The starting design was a helical minibinder of 65 residues with no reliably predicted position on its target, a Swt1-like HEPN domain-containing protein from Bacillaceae. All structures and binding effects described here came from a model, and none was measured by experiment.

Target sequence: MNTTEFMKEAYGVLYEIETGLRQYIELTMKTTYGVGWFIKAPLTMKYKPYTKHFDNFDYHELISMLRAYSCFDDIPKGVYSQLLMTVPTRNKIAHCKIVNEAEKVELQDTYKLLLKYISLPDEIIS

Starting design: MTPYEKAKSMIEKMESEGGDNLDGVADEAMYLHSFIMDNASESERKELIDLLAKKVDEIEEEAEQ

The predicted pose of the binder on its target:
Amino acid sequence: MNTTEFMKEAYGVLYEIETGLRQYIELTMKTTYGVGWFIKAPLTMKYKPYTKHFDNFDYHELISMLRAYSCFDDIPKGVYSQLLMTVPTRNKIAHCKIVNEAEKVELQDTYKLLLKYISLPDEIIS
Amino acid sequence: MTPYEKAKSMIEKMESEGGDNLDGVADEAMYLHSFIMDNASESERKELIDLLAKKVDEIEEEAEQ
């Protein structure tokens, strides 16, 4: 496999993780706080208001939300920790830097682990 | 029209549309929230955010009738 094909696969896995996580968070937050969840959840928790649209949240911000609200308590801390470990790899991909085989496997393993604990609107068959 | 007046007008207009598209309301609410945070003063933000939250609750409640 050449470098371009390797990086396209790594990006594809990251894309599925990030989009799946965003969709899961939005659905779970809508279920818990209603349609106005983006405004109401910080108000309810006495957090500072968000400063940007949810579509513009970075990967690490999505991961941080899993620890910010009790509606995500079903996700084990180990899953959260493994998601955090992928942040450097995500940043390499976002800056068009080459990731190695171990980093790509880490993304694949993280995605498979994530699927055990969240429902995604579009199931991904690996 | 000031950013405050524009935001307030847009919030009030959400009430008047009478739509049952709750996904669209959620998305519009997020855009209005971003507009408020970018353009309104600190004191105006609190008022506008509370007004927006109340308006979205009202729309959702009406849709459940």
């Amino acid at each position: 496999m050449n470098t371009t094909e390797f990086m396209k696969e790594a990006y594809g896995v990251l894309y599925e993780i990030e989009t799946g996580l965003r969709q899961y968070i939005e659905l779970t937050m809508k279920t818990t706080y209603g349609v106005g969840w983006f405004i109401k959840a910080p108000l309810t928790m006495k957090y500072k208001p968000y400063t940007k649209h949810f579509d513009n949240f970075d990967y690490h911000e999505l991961i941080s939300m899993l620890r910010a609200y009790s509606c995500f308590d079903d996700i084990p801390k180990g899953v959260y920790s493994q998601l955090l470990m992928t942040v450097p790899t995500r940043n390499k991909i976002a800056h068009c830097k080459i990731v190695n085989e171990a980093e790509k496997v880490e993304l694949q393993d993280t995605y498979k682990l994530l699927l055990k604990y969240i429902s995604l609107p579009d199931e991904i068959i690996s | 029209m000031t950013p405050y007046e524009k935001a307030k007008s847009m919030i009030e207009k959400m009430e008047s549309e009478g739509g049952d598209n709750l996904d669209g309301v959620a998305d519009e609410a997020m855009y209005l929230h971003s507009f408020i945070m970018d353009n309104a003063s600190e004191s105006e933000r609190k008022e506008l955010i509370d007004l927006l939250a109340k308006k979205v609750d009202e729309i959702e409640e009406e849709a459940e009738q």

Each variant was made from and compared with the parent, the best design up to that point. Edits were carried forward only where stated. Residues belong to the binder unless identified as the target's.

## Variant 1

The edit p.Met30Gln put an amide in helix 2, where Met30 had no assignable partners. Predicted affinity was essentially unchanged, and the binder's placement remained uncertain.

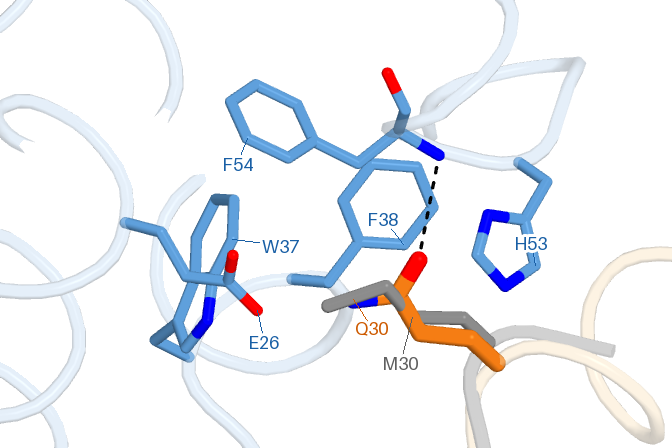
The edit p.Met30Gln, with the old side chain in gray, the new one in orange, and target residues including Phe38, His53 and Phe54 in blue. Only one of the repeated predictions is pictured each time, with dashes for its possible hydrogen bonds; the discussion ignores those that don't recur across predictions.

## Variant 2

With p.Ala26Met, a long side chain replaced a helix 2 methyl group whose contacts were likewise unknown. The predicted effect was negative. No dependable complex emerged to explain why.

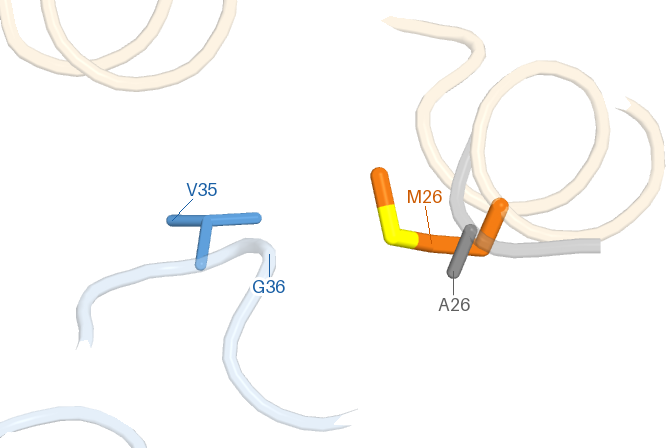
The edit p.Ala26Met near target Val35 and Gly36, with the old binder laid onto the new pose.

## Variant 3

The edit p.Val25Leu enlarged a helix 2 hydrophobic residue that had no established partner. By the model, binding was about as likely as before, and the binder still lacked a settled position.

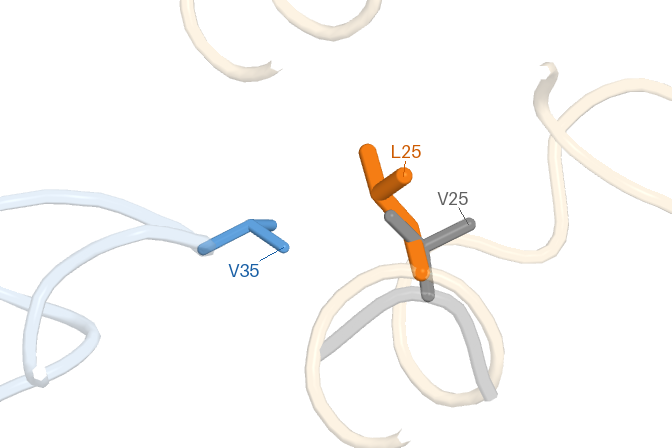
The edit p.Val25Leu near target Val35.

## Variant 4

A larger ring entered helix 2 through p.His33Trp, replacing a histidine without defined contacts. The predicted effect was neutral. The added aromatic surface left the binding mode unresolved.

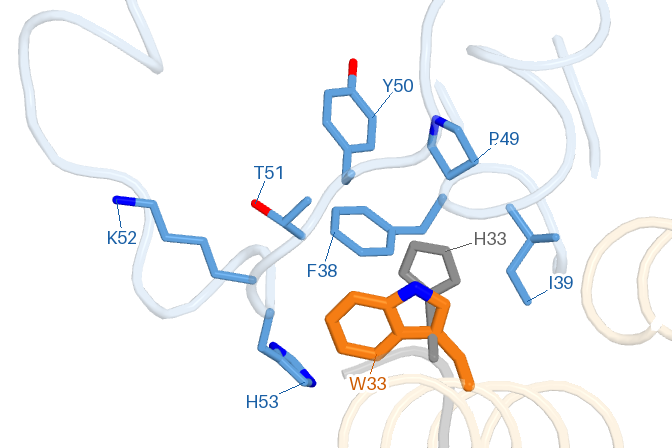
The edit p.His33Trp with target Phe38, Ile39 and Pro49 through His53.

## Variant 5

In helix 3, p.Ile49Arg exchanged a branched hydrophobic residue, its partners unknown, for a long cationic one. Predicted affinity was higher, and this variant became the parent. A well-defined complex appeared, with Arg49 lying against target Leu43 and Pro49. Arginine formed no salt bridge, so its advantage may have been a flexible stem that reached these residues while leaving its charged tip in water.

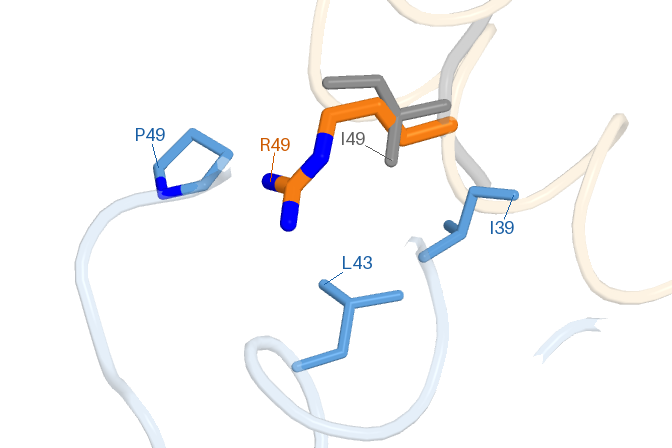
The edit p.Ile49Arg with target Ile39, Leu43 and Pro49.

## Variant 6

This variant carried p.His33Asp + p.Asp57Glu. His33 had rested on target Ile39 and Tyr50, hydrogen bonding to the latter's backbone, while Asp57 in helix 3 had formed a salt bridge with target Lys40. The predicted effect was strongly negative, and the binder lost its defined position. Removing the ring or lengthening the acid could each have been responsible.

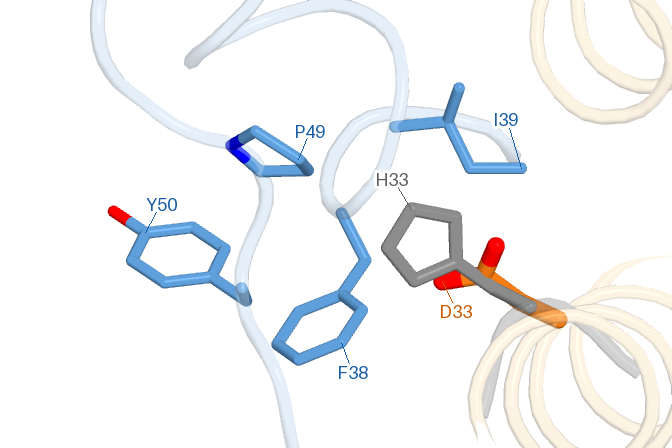
The edit p.His33Asp with target Phe38, Ile39, Pro49 and Tyr50.

## Variant 7

The pair p.Arg49Glu + p.Asp57His reversed the charge beside target Leu43 and Pro49 and removed the acid paired with target Lys40. By the model, this variant was far less likely to bind. No reliable complex remained, plausibly because two helix 3 contacts were disturbed, although their shares could not be separated.

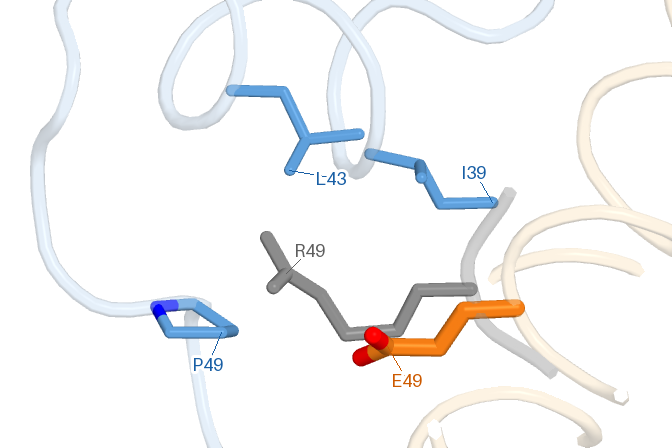
The edit p.Arg49Glu with target Ile39, Leu43 and Pro49.

## Variant 8

The edit p.Val56Met lengthened a helix 3 residue that lay against target Val35 and Gly36. Predicted affinity stayed about level. Methionine kept both partners, suggesting that either nonpolar shape could cover this loop.

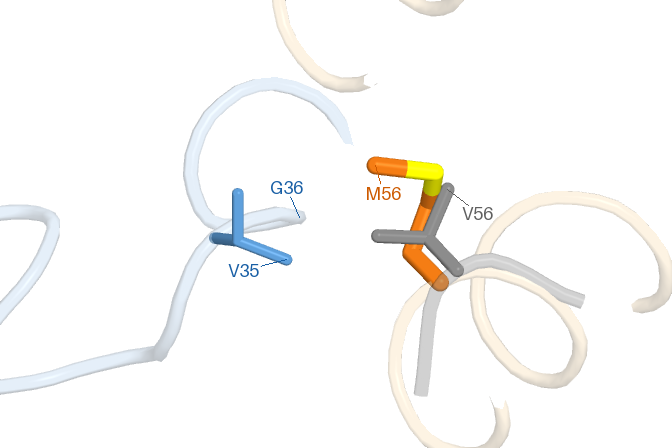
The edit p.Val56Met beside target Val35 and Gly36.

## Variant 9

Proline entered helix 2 through p.Ala26Pro, where alanine had grazed target Lys30 and Val35. Predicted affinity was much lower, and placement became uncertain. Proline, which is rigid and lacks a backbone amide hydrogen, probably distorted the helix at the interface.

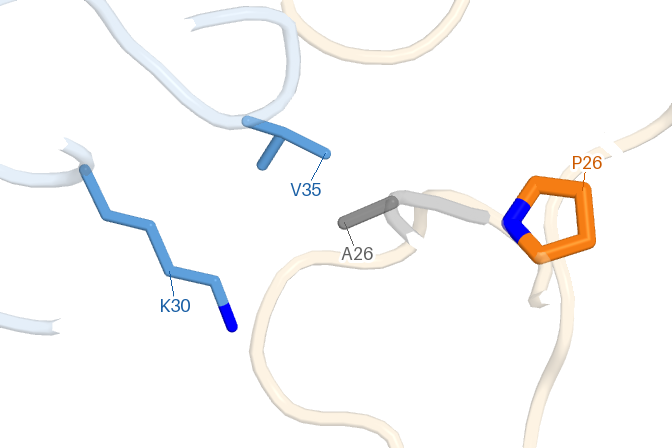
The edit p.Ala26Pro near target Lys30 and Val35, with the variant laid onto the parent's pose.

## Variant 10

The edit p.Met30Gln recurred, now in a parent where Met30 nestled among target Trp37, Phe38, His53 and Phe54. The predicted effect was positive, and Gln30 joined Arg49 in the parent. Glutamine stayed against target Phe38 and His53 and added hydrogen bonds to target His53 and the backbone of target Phe54. Such bonds need precise geometry, which may explain why an edit that was neutral in variant 1 helped once the binder was seated.

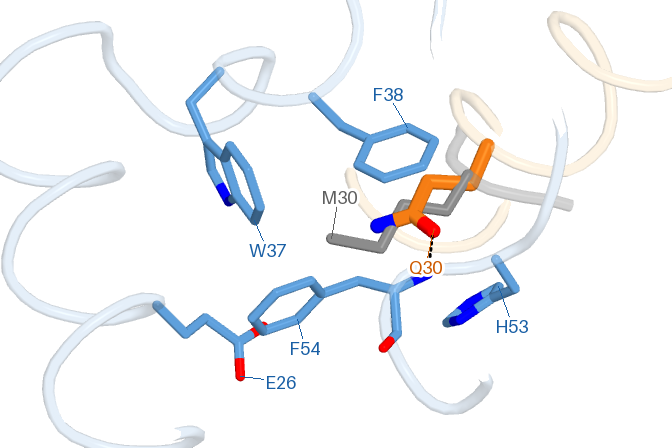
The edit p.Met30Gln among target Trp37, Phe38, His53 and Phe54.

## Variant 11

In helix 3, p.Glu60Phe replaced a glutamate that had touched target Gly34 and Val35 and hydrogen bonded to the latter's backbone. The model made binding far less likely, with no settled complex. A phenyl ring could not reproduce that bond and may also have crowded the loop.

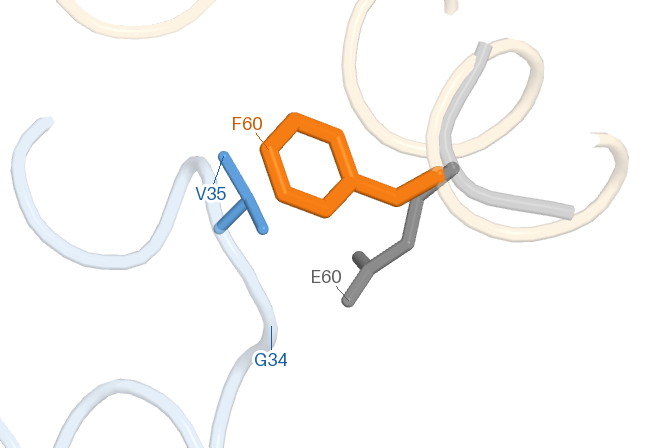
The edit p.Glu60Phe near target Gly34 and Val35, with the variant laid onto the parent's pose.

## Variant 12

The edit p.Glu60Met put a flexible, uncharged chain in place of the same glutamate at target Gly34 and Val35. The predicted effect was again strongly negative, and the defined complex disappeared. Since methionine resembles glutamate in length, the missing carboxylate explained both results better than bulk did.

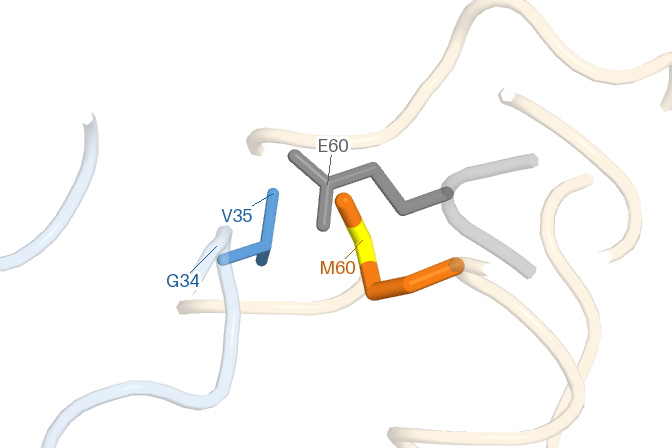
The edit p.Glu60Met near target Gly34 and Val35.

## Variant 13

With p.Ala29Met, a helix 2 residue that had only brushed target Ile39 grew considerably. Predicted affinity was lower. Yet Met29 pressed against target Gly36 and Ile39, and binder Ala53 also gained contact with that isoleucine. The added contacts did not explain the decline, though crowding was possible.

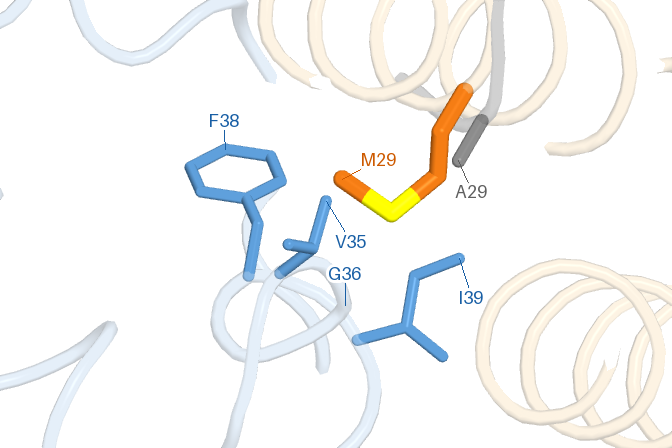
The edit p.Ala29Met with target Val35, Gly36, Phe38 and Ile39.

## Variant 14

The edit p.Leu22Phe introduced a ring in helix 2, where leucine had leaned on target Val35. This variant was much less likely to bind, by the model, and could not be placed reliably. The rigid ring presumably fitted the small valine less well than leucine had.

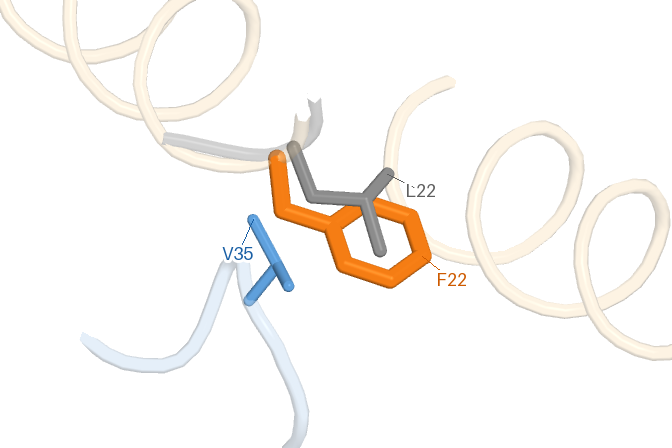
The edit p.Leu22Phe near target Val35, with the variant laid onto the parent's pose.

## Variant 15

In helix 2, p.Tyr31Lys replaced a tyrosine that had made no lasting contact with the target. Predicted affinity was higher, so Lys31 entered the parent. The lysine only skimmed target His53, too little to account for the gain. It may have helped indirectly by offsetting the binder's nearby acidic residues.

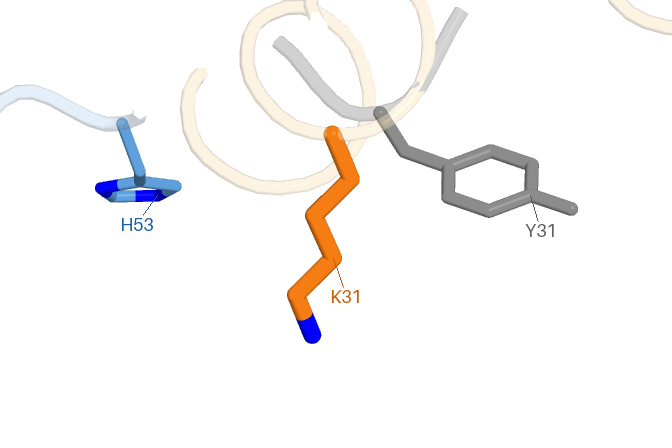
The edit p.Tyr31Lys near target His53.

## Variant 16

The edit p.Arg49Tyr set an aromatic ring where arginine had met target Leu43 and Pro49. A large negative effect was predicted. Tyr49 kept target Pro49 but traded target Leu43 for Ile39. Elsewhere, His33 gained target Phe38, Met37 moved from target Pro49 to Thr51, and two hydrogen bonds vanished: Asp27 to target His53, and Gln30 to the target Phe54 backbone. The ring apparently shifted the whole interface at the expense of distant polar contacts.

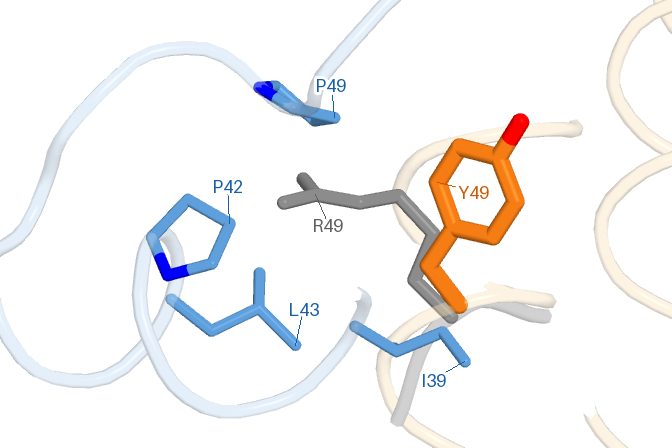
The edit p.Arg49Tyr with target Ile39, Pro42, Leu43 and Pro49.

## Variant 17

With p.Asp23Val, a nonpolar residue replaced the helix 2 acid that had formed a salt bridge with target Lys30. Predicted affinity was far lower. Valine found no consistent target partner, making the lost charge pair the likely cause.

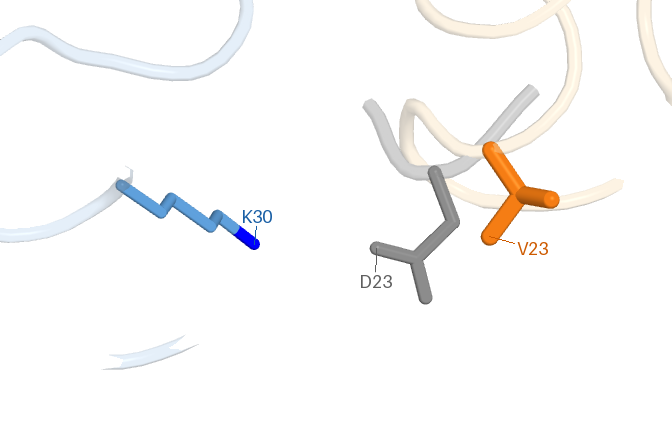
The edit p.Asp23Val near target Lys30.

## Variant 18

Two helix 2 residues changed in p.Ala26Ser + p.Ser34Val. Ala26 had lightly touched target Val35, and Ser34 had grazed target Thr51, Lys52 and His53. The predicted effect was strongly positive, and both edits passed into the parent. Ser26 hydrogen bonded to the target Val35 backbone, and Val34 rested on target Lys52. Val25 also gained contact with target Val35, and His33 with target Phe38. Two marginal contacts seemed to have become snug ones, but neither edit was tested alone.

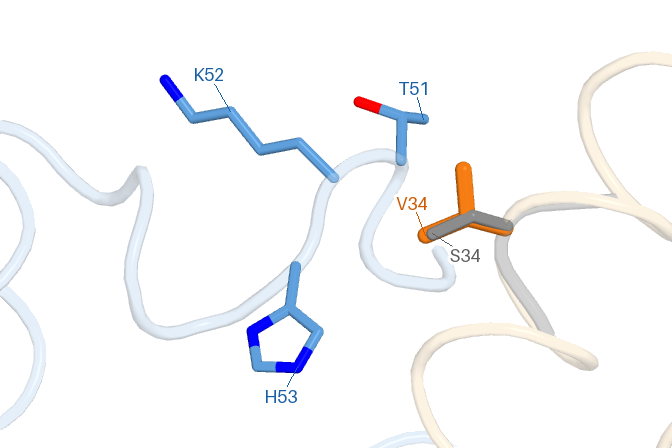
The edit p.Ser34Val with target Thr51, Lys52 and His53.

## Variant 19

The edit p.Glu62Lys reversed a helix 3 charge that had no persistent target partner. The model found binding about equally likely, and the parent was retained. Lys62 also stayed clear of the target, which probably explained the indifference.

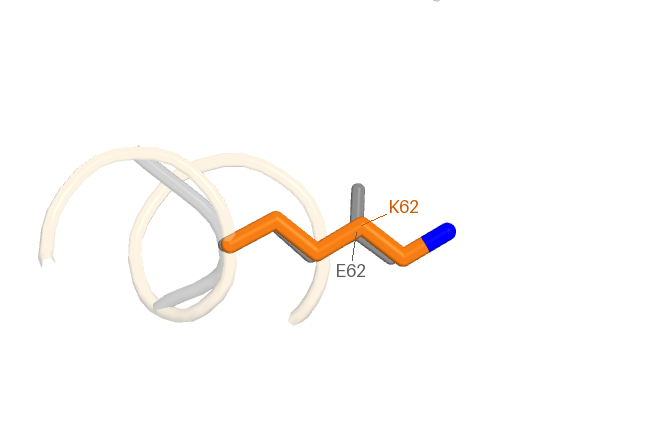
The edit p.Glu62Lys, with no target residue close enough to be drawn.

## The final design and what the target wants

The best design overall was variant 18, carrying p.Ala26Ser + p.Met30Gln + p.Tyr31Lys + p.Ser34Val + p.Ile49Arg. Its predicted affinity was far higher than the starting design's, and helices 2 and 3 formed a confidently modelled interface.

Final design: MTPYEKAKSMIEKMESEGGDNLDGVSDEAQKLHVFIMDNASESERKELRDLLAKKVDEIEEEAEQ

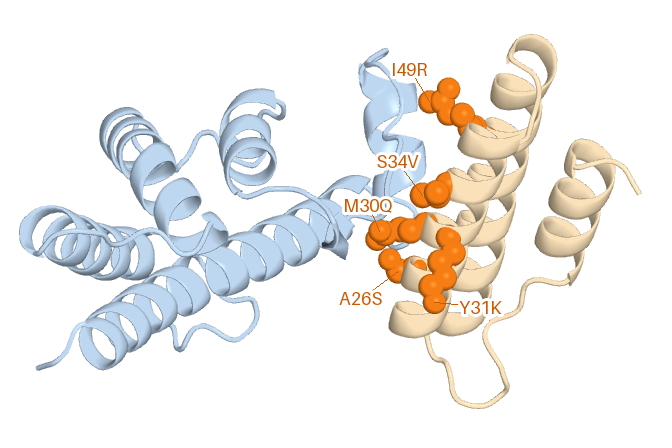
The whole final complex, with the target in pale blue, the binder in pale orange, and side chains that differ from the start as orange spheres.

The predictions favored polar side chains that bonded to the target's backbone: Ser26 and Glu60 to target Val35, His33 to target Tyr50, and Gln30 to target Phe54. Gln30 and Asp27 also bonded to target His53. Acids suited positions 23 and 57, opposite target Lys30 and Lys40 respectively, although positions 33 and 57 were changed in a seated binder only in paired edits.

Around these bonds, the favored packing was largely aliphatic. Leu22, Val25 and Val56 surrounded target Val35, with methionine tolerated at position 56. Leu52 met target Ile39, Val34 met target Lys52, Met37 met target Pro49, and Lys46 met target Leu43. Among the residues tried at position 49, arginine did best, spanning target Leu43 and Pro49. Lysine was preferred to tyrosine at position 31 for unclear reasons.

The predictions argued against aromatic rings at positions 22, 49 and 60, methionine at 26 or 29, proline at 26, and nonpolar replacements for Asp23 or Glu60. On this target they favored modest, close-fitting side chains and well-placed polar partners over added hydrophobic bulk.